Engineer: How does a nanobody grip a site that combines an exposed strand edge, which needs backbone partners, with helices that mix aromatic and charged side chains? The target is a bacterial plasmid stabilization protein.

Target sequence: MIISYSKTFEKKFSRYDKKLQEKIFQAIQNLPDGDVKKLTGNDIPPIYRMRVSKYRILFHMNEEEIKILKVDSRGDVYK

Starting nanobody: QWQLVESGGGLVQAGGSLRLSCTASGFPYPPRHMGWYRQTAGNEREWVAFIYGGGTTLYADSVKGRFTISRDNAKNTVYLQMNSLKPEDTAVYYCAAVADRGDVYRQYWGQGTPVTVSS

Computed backbone of the complex, before any changes:
Amino acid sequence: MIISYSKTFEKKFSRYDKKLQEKIFQAIQNLPDGDVKKLTGNDIPPIYRMRVSKYRILFHMNEEEIKILKVDSRGDVYK
Amino acid sequence: QWQLVESGGGLVQAGGSLRLSCTASGFPYPPRHMGWYRQTAGNEREWVAFIYGGGTTLYADSVKGRFTISRDNAKNTVYLQMNSLKPEDTAVYYCAAVADRGDVYRQYWGQGTPVTVSS
């Protein structure tokens, strides 16, 4: 499985404290297992969301690759 | 062409220690982060530890307190000091590096170095 991380994800992720980074990173490494939901829409490839505590990780996934797109707390998009 | 070369694997008694090394070469820029994964037969590869270029270290819960990751930036080398080893730590250990590809940071894998912990 090939894993890549968007620069948007890495910029946000790098600002979290160590404990949160470990939790989020472990959850990413467990993909596709976890609290995962496919988002509605016609995106190609499909976009998925994983919940980790109060945080959400958005990613693309197919048979060969996972691309981590974004991480936010639930309220980030409305600031 | 990039390479990730692991060394230091082997056979050790339970309670013992091993130190793994991984040297990165051939990347246009030094990898942003480096770390270790491991894989037992019939299972998926699992994350062990990562170290960021700034020195921040992350550990999986299963190895906290027993394993220590460190790096030598001048040599582009990451080390994994594994103490208090248990038979459950038996696996092939893979070096990993996260490097800039222009549009993303992509994770790359070494060939792996086997570690066997006997009781």
């Amino acid at each position: 499985m090939i894993i890549s991380y968007s620069k948007t994800f890495e910029k946000k992720f790098s600002r979290y404290d160590k404990k949160l980074q470990e939790k989020i990173f472990q959850a990413i490494q467990n993909l596709p297992d976890g609290d995962v939901k496919k988002l509605t829409g016609n995106d190609i490839p499909p976009i998925y969301r994983m919940r980790v505590s109060k945080y959400r990780i958005l990613f693309h996934m197919n048979e060969e690759e996972i691309k981590i797109l974004k991480v936010d707390s639930r309220g980030d998009v409305y600031k | 062409q990039w390479q990730l070369v692991e060394s230091g694997g082997g056979l050790v008694q339970a309670g013992g220690s091993l130190r793994l090394s991984c040297t990165a070469s051939g990347f246009p820029y030094p990898p942003r982060h480096m770390g270790w994964y491991r894989q037992t037969a019939g299972n998926e590869r699992e994350w062990v530890a990562f170290i960021y270029g700034g020195g921040t270290t992350l550990y999986a819960d299963s190895v906290k307190g027993r394993f220590t990751i460190s790096r030598d930036n001048a040599k582009n080398t990451v080390y994994l000091q594994m103490n208090s080893l248990k038979p459950e730590d038996t696996a092939v250990y893979y070096c990993a590096a996260v490097a800039d590809r222009g549009d993303v940071y992509r994770q790359y894998w070494g060939q792996g170095t086997p570690v066997t912990v006997s009781s």

Analyst: Computation, not measurement, supplies the structures and decides whether a substitution strengthens, weakens or maintains binding. Numbering is sequential along each chain, not by antibody convention. Each step modifies the parent sequence, the best design so far.

Engineer: In the binder's CDR3, V98 rests on target Y5 and R106 on target I2. What about V98I with R106W?

Analyst: The pair underperforms in silico. Both contacts persist, with target F25 and S4 added, but binder Q107 stops packing against target I3. The added bulk may disturb the strand pairing.

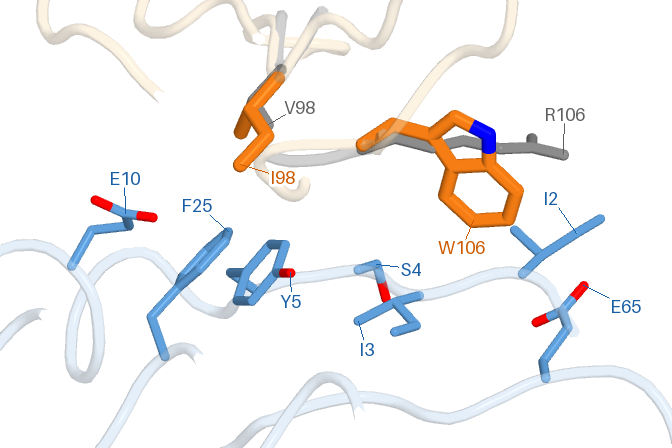
V98I and R106W near target I2, S4, Y5 and F25, with old side chains gray, new ones orange and target residues blue. Dashes in these pictures mark polar contacts in a single prediction; the text counts only contacts that most of the models share.

Engineer: Binder V104 lies against target S4 and K67. What does V104I do?

Analyst: It is predicted to bind worse. Isoleucine keeps both partners and adds target Y5, so the contacts don't explain the decline.

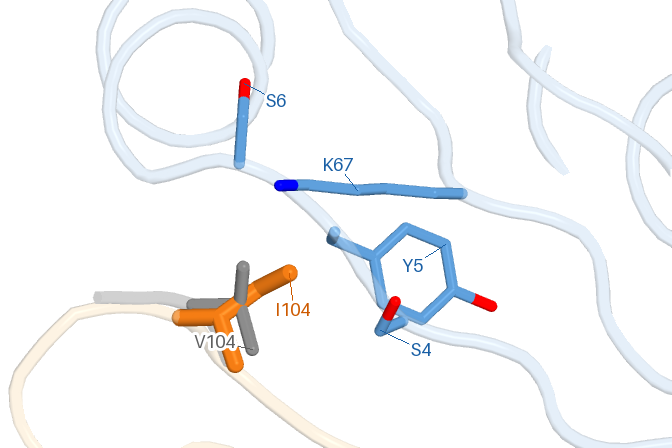
V104I beside target S4, Y5 and K67.

Engineer: And G102Y, where the CDR3 backbone hydrogen-bonds to target K7?

Analyst: Predicted binding is far worse, and no reliable pose emerges. The loop may need glycine's flexibility or small size.

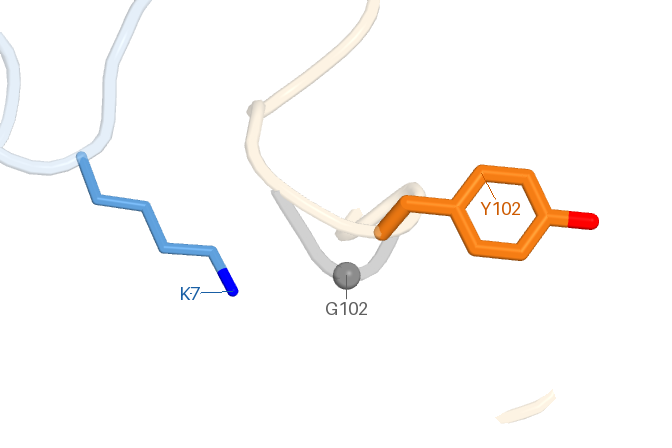
G102Y near target K7.

Engineer: Binder Y105 pairs backbones with target Y5 and leans on target K7 and E10. How does Y105W fare?

Analyst: It underperforms in silico. The contacts are unchanged, leaving the cause unclear, though the larger ring may fit less comfortably.

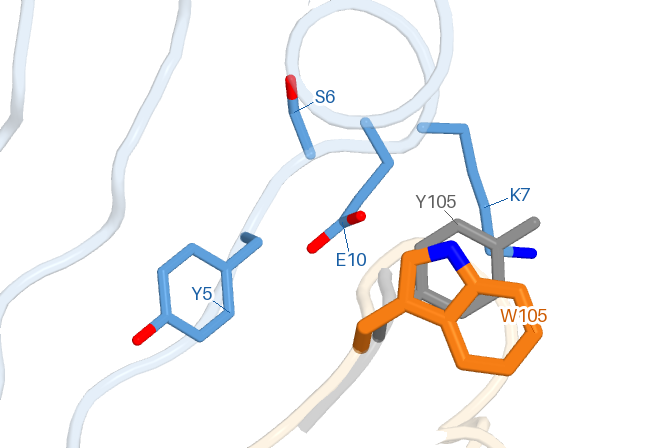
Y105W with target Y5, K7 and E10.

Engineer: In CDR2, the Y59 backbone hydrogen-bonds to target E22. What follows from Y59L?

Analyst: Predicted binding is about the same, and the parent sequence stays. Leucine keeps the bond, which presumably needs no particular side chain.

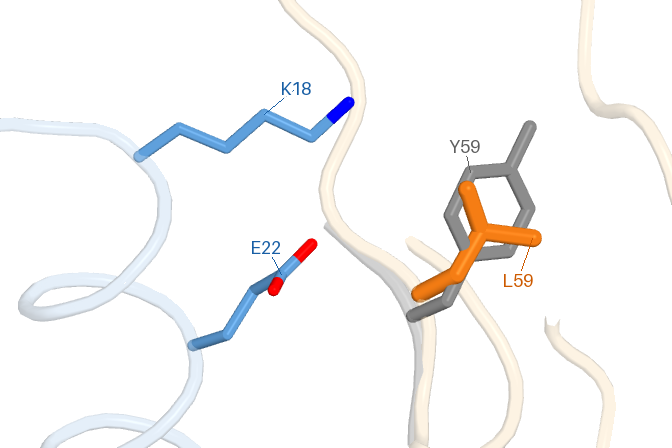
Y59L near target K18 and E22.

Engineer: R32 in CDR1 forms a salt bridge with target E10. What if R32E reverses the charge?

Analyst: The variant performs similarly in silico and is not adopted. Glutamate finds no lasting partner, suggesting that the bridge contributes little.

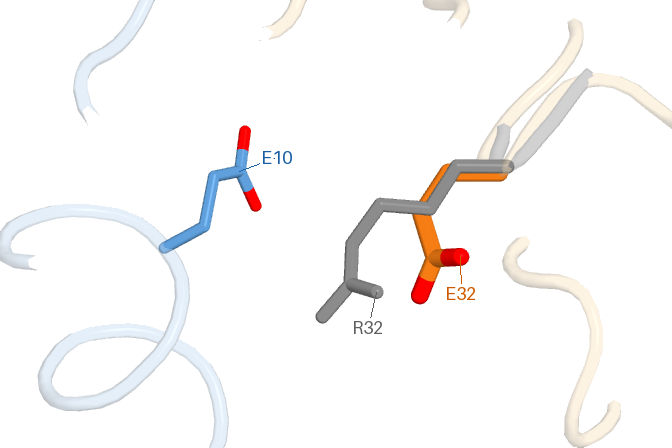
R32E near target E10.

Engineer: Binder Q107 pairs backbones with target I3, packs against it and hydrogen-bonds to target Y5. What about Q107T?

Analyst: It is predicted to bind better and becomes the parent sequence. Threonine keeps the pairing and trades the other contacts for another hydrogen bond to I3's backbone. Its branched, strand-favoring shape probably suits this edge. At target E10, binder R32 gains a bond to the backbone while binder H33 loses its hydrogen bond.

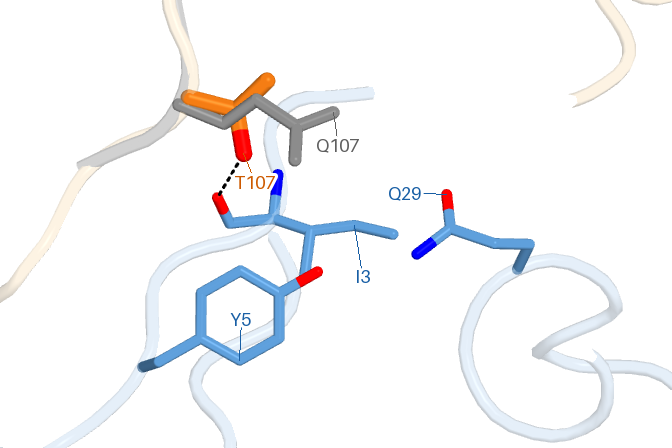
Q107T beside target I3 and Y5.

Engineer: T57 in CDR2 hydrogen-bonds to target K18 through backbone and side chain, while binder R106 touches target I2. What do T57W and R106S do together?

Analyst: This step underperforms in silico. Tryptophan only grazes target K18 and E22, serine leaves I2 to bond with target S4, and binder H33 regains its bond. Losing either original grip could be responsible.

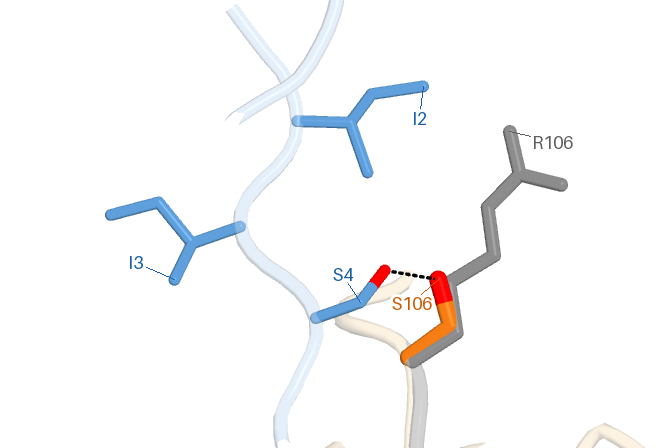
R106S near target I2 and S4.

Engineer: What about Y105L, replacing the binder's ring over target K7 and E10?

Analyst: It is predicted to bind far worse. Leucine retains the backbone pairing and E10 but loses K7, and binder H33 replaces R32 in hydrogen-bonding to E10. Given the tryptophan result, tyrosine's particular size and shape seem to matter.

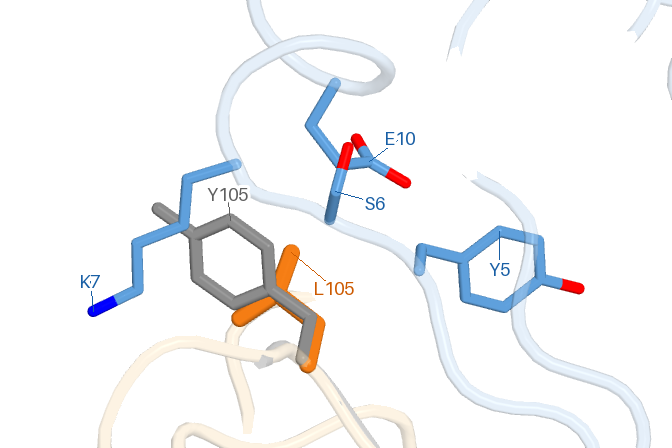
Y105L with target Y5, K7 and E10.

Engineer: H33 in CDR1 now only brushes target E10 and F25. How does H33W compare?

Analyst: It outperforms the parent sequence in silico and is carried forward with Q107T. Tryptophan nestles against target Y5, F13 and F25, probably filling an aromatic hollow. Binder Y52 gains contact with target S14, although binder R32 and T57 give up some hydrogen bonding.

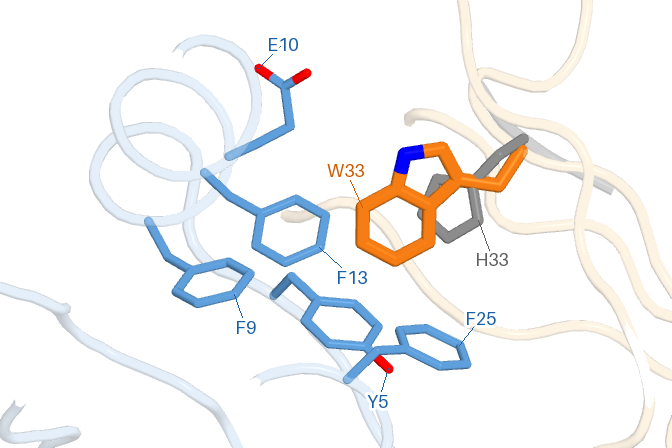
H33W among target Y5, F13 and F25.

Engineer: And Y59N, at the binder's backbone link to target E22?

Analyst: Predicted binding hardly changes, so tyrosine stays. The link survives amid shifts elsewhere, including binder W109 leaving target I2. As with leucine, the backbone seems to be what counts.

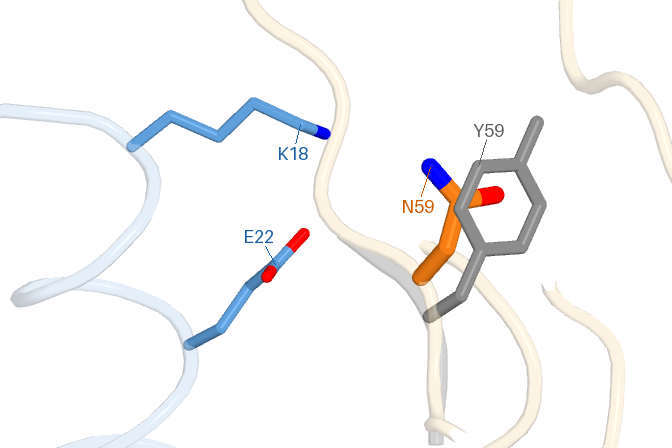
Y59N near target K18 and E22.

Engineer: D103 in CDR3 makes only glancing contact with target K7. What does D103G do?

Analyst: The variant is predicted to bind worse. Glycine also skims K7, but binder V104 loses target S4, and binder R106 and W109 lose target I2. Aspartate may help hold the loop's shape.

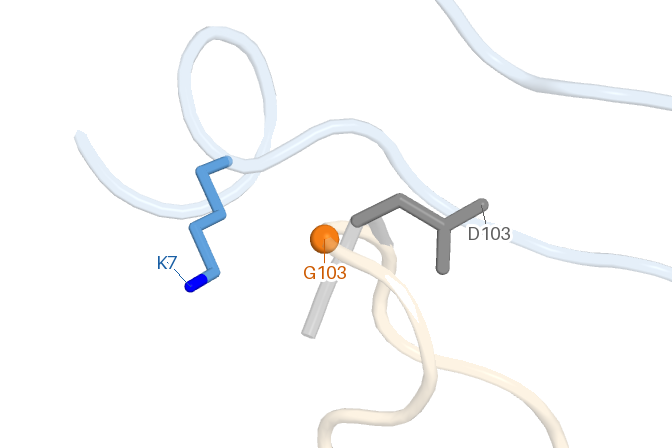
D103G near target K7.

Engineer: Binder Y105 and T107 pair with the target strand at Y5 and I3. What about Y105V with T107Q?

Analyst: Together they underperform severely in silico, with no dependable placement on the target. Earlier steps suggest that both removing the ring and restoring glutamine cost something, but their shares are unresolved.

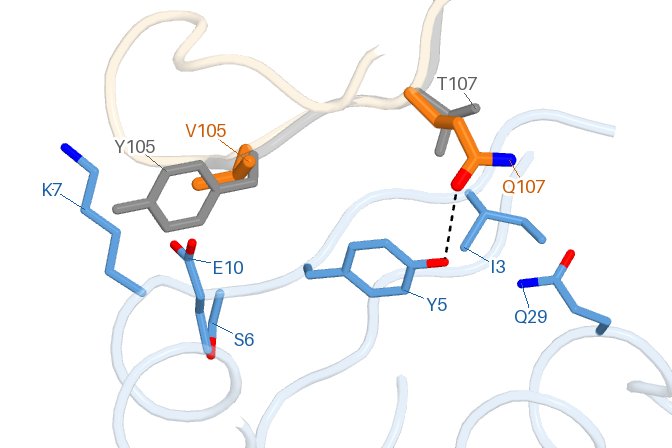
Y105V and T107Q with target I3, Y5, K7 and E10.

Engineer: How about V98Q and G102D, where the binder meets target Y5 and K7 respectively?

Analyst: Predicted binding is far worse, and the complex cannot be modelled confidently. Burying a polar group or restricting the loop could explain it, the latter echoing G102Y.

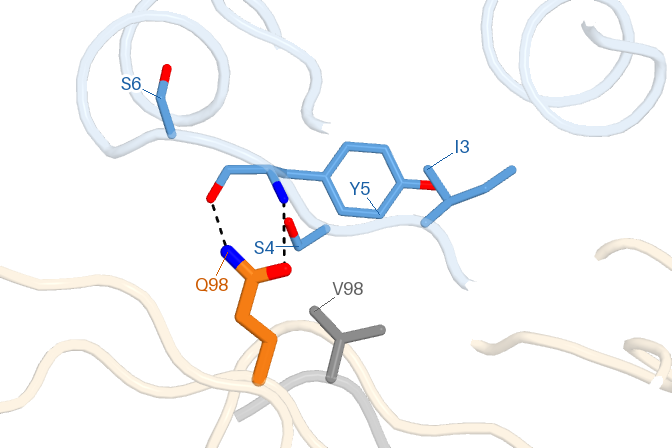
V98Q near target I3, S4 and Y5.

Engineer: Binder R32 bridges to target E10, while Y52 in CDR2 hydrogen-bonds to E10 and touches target F13 and S14. What happens with R32S and Y52S?

Analyst: They underperform in silico. Neither serine holds a steady contact, and binder W33 loses target Y5 and F25, though binder T57 recovers its bond to target K18. The larger neighbors may help position the tryptophan.

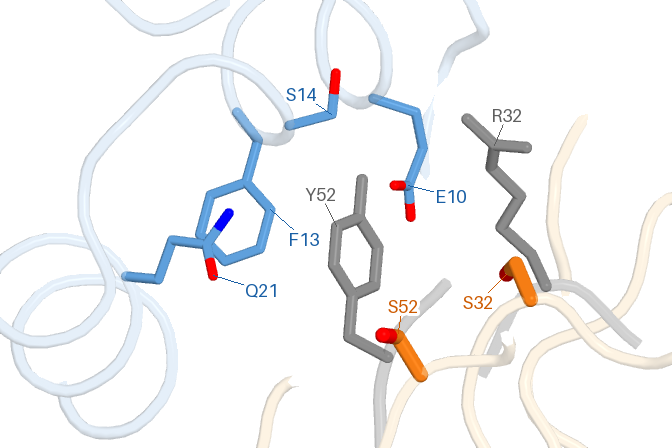
R32S and Y52S near target E10, F13 and S14.

Engineer: What about Y52L at that same CDR2 position, with V104I at the contact with target S4 and K67?

Analyst: This combination is predicted to bind better and becomes the parent sequence. Leucine lightly touches target F13 and Q21, and isoleucine keeps valine's partners. Binder W33 adds target E10, binder L58 adds target F25, and binder T57 regains its bond to target K18. Leucine may let its neighbors settle, but V104I alone underperforms on an earlier parent sequence and Y52L is never isolated, so credit stays with the pair.

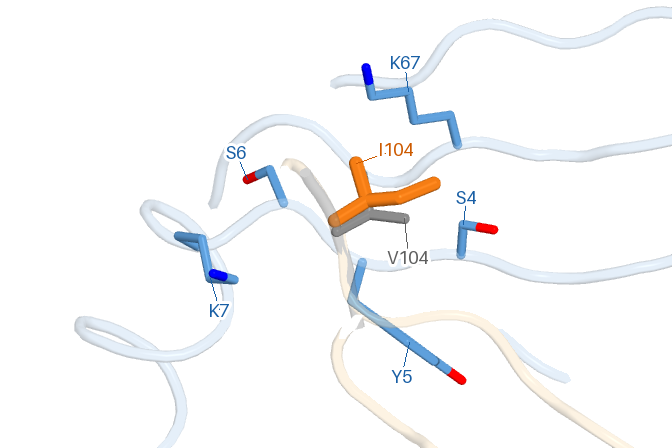
V104I beside target S4 and K67.

Engineer: Which design leads overall?

Analyst: The one carrying H33W, Y52L, V104I and Q107T. It is predicted to bind far better than the start, with a confidently modelled interface.

Its sequence: QWQLVESGGGLVQAGGSLRLSCTASGFPYPPRWMGWYRQTAGNEREWVAFILGGGTTLYADSVKGRFTISRDNAKNTVYLQMNSLKPEDTAVYYCAAVADRGDIYRTYWGQGTPVTVSS

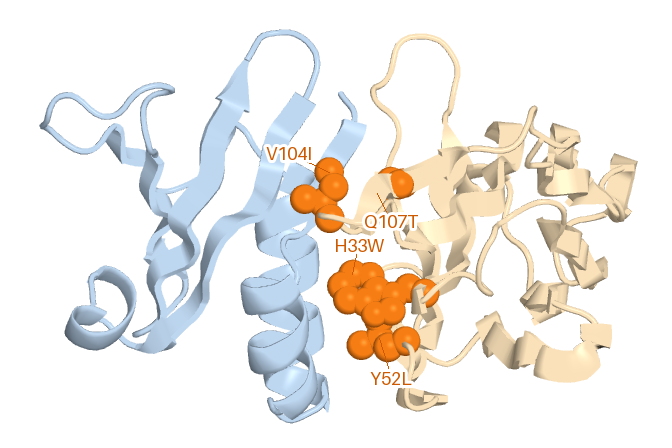
The final complex, with the target pale blue, the binder pale orange and side chains that differ from the start as orange spheres.

Engineer: What does this target want from a binder?

Analyst: The predictions favor a CDR3 paired with the target strand at I3 and Y5, using threonine at binder position 107 and tyrosine at 105, plus tryptophan at 33 against the target's aromatic cluster. Leucine at 52 and isoleucine at 104 are favored together.

In the models, binder Y37, W47, F50 and L58 cover the target helix from Q21 to Q29, while binder K64 and D100 form salt bridges with target E22 and K7, though no step varies them. Binder positions 32 and 59 tolerate the single substitutions tried.

The predictions disfavor replacing binder G102 or Y105 and putting glycine at 103. On the weaker evidence of paired substitutions, they also favor keeping the binder's compact V98, hydrogen-bonding T57 and long R106.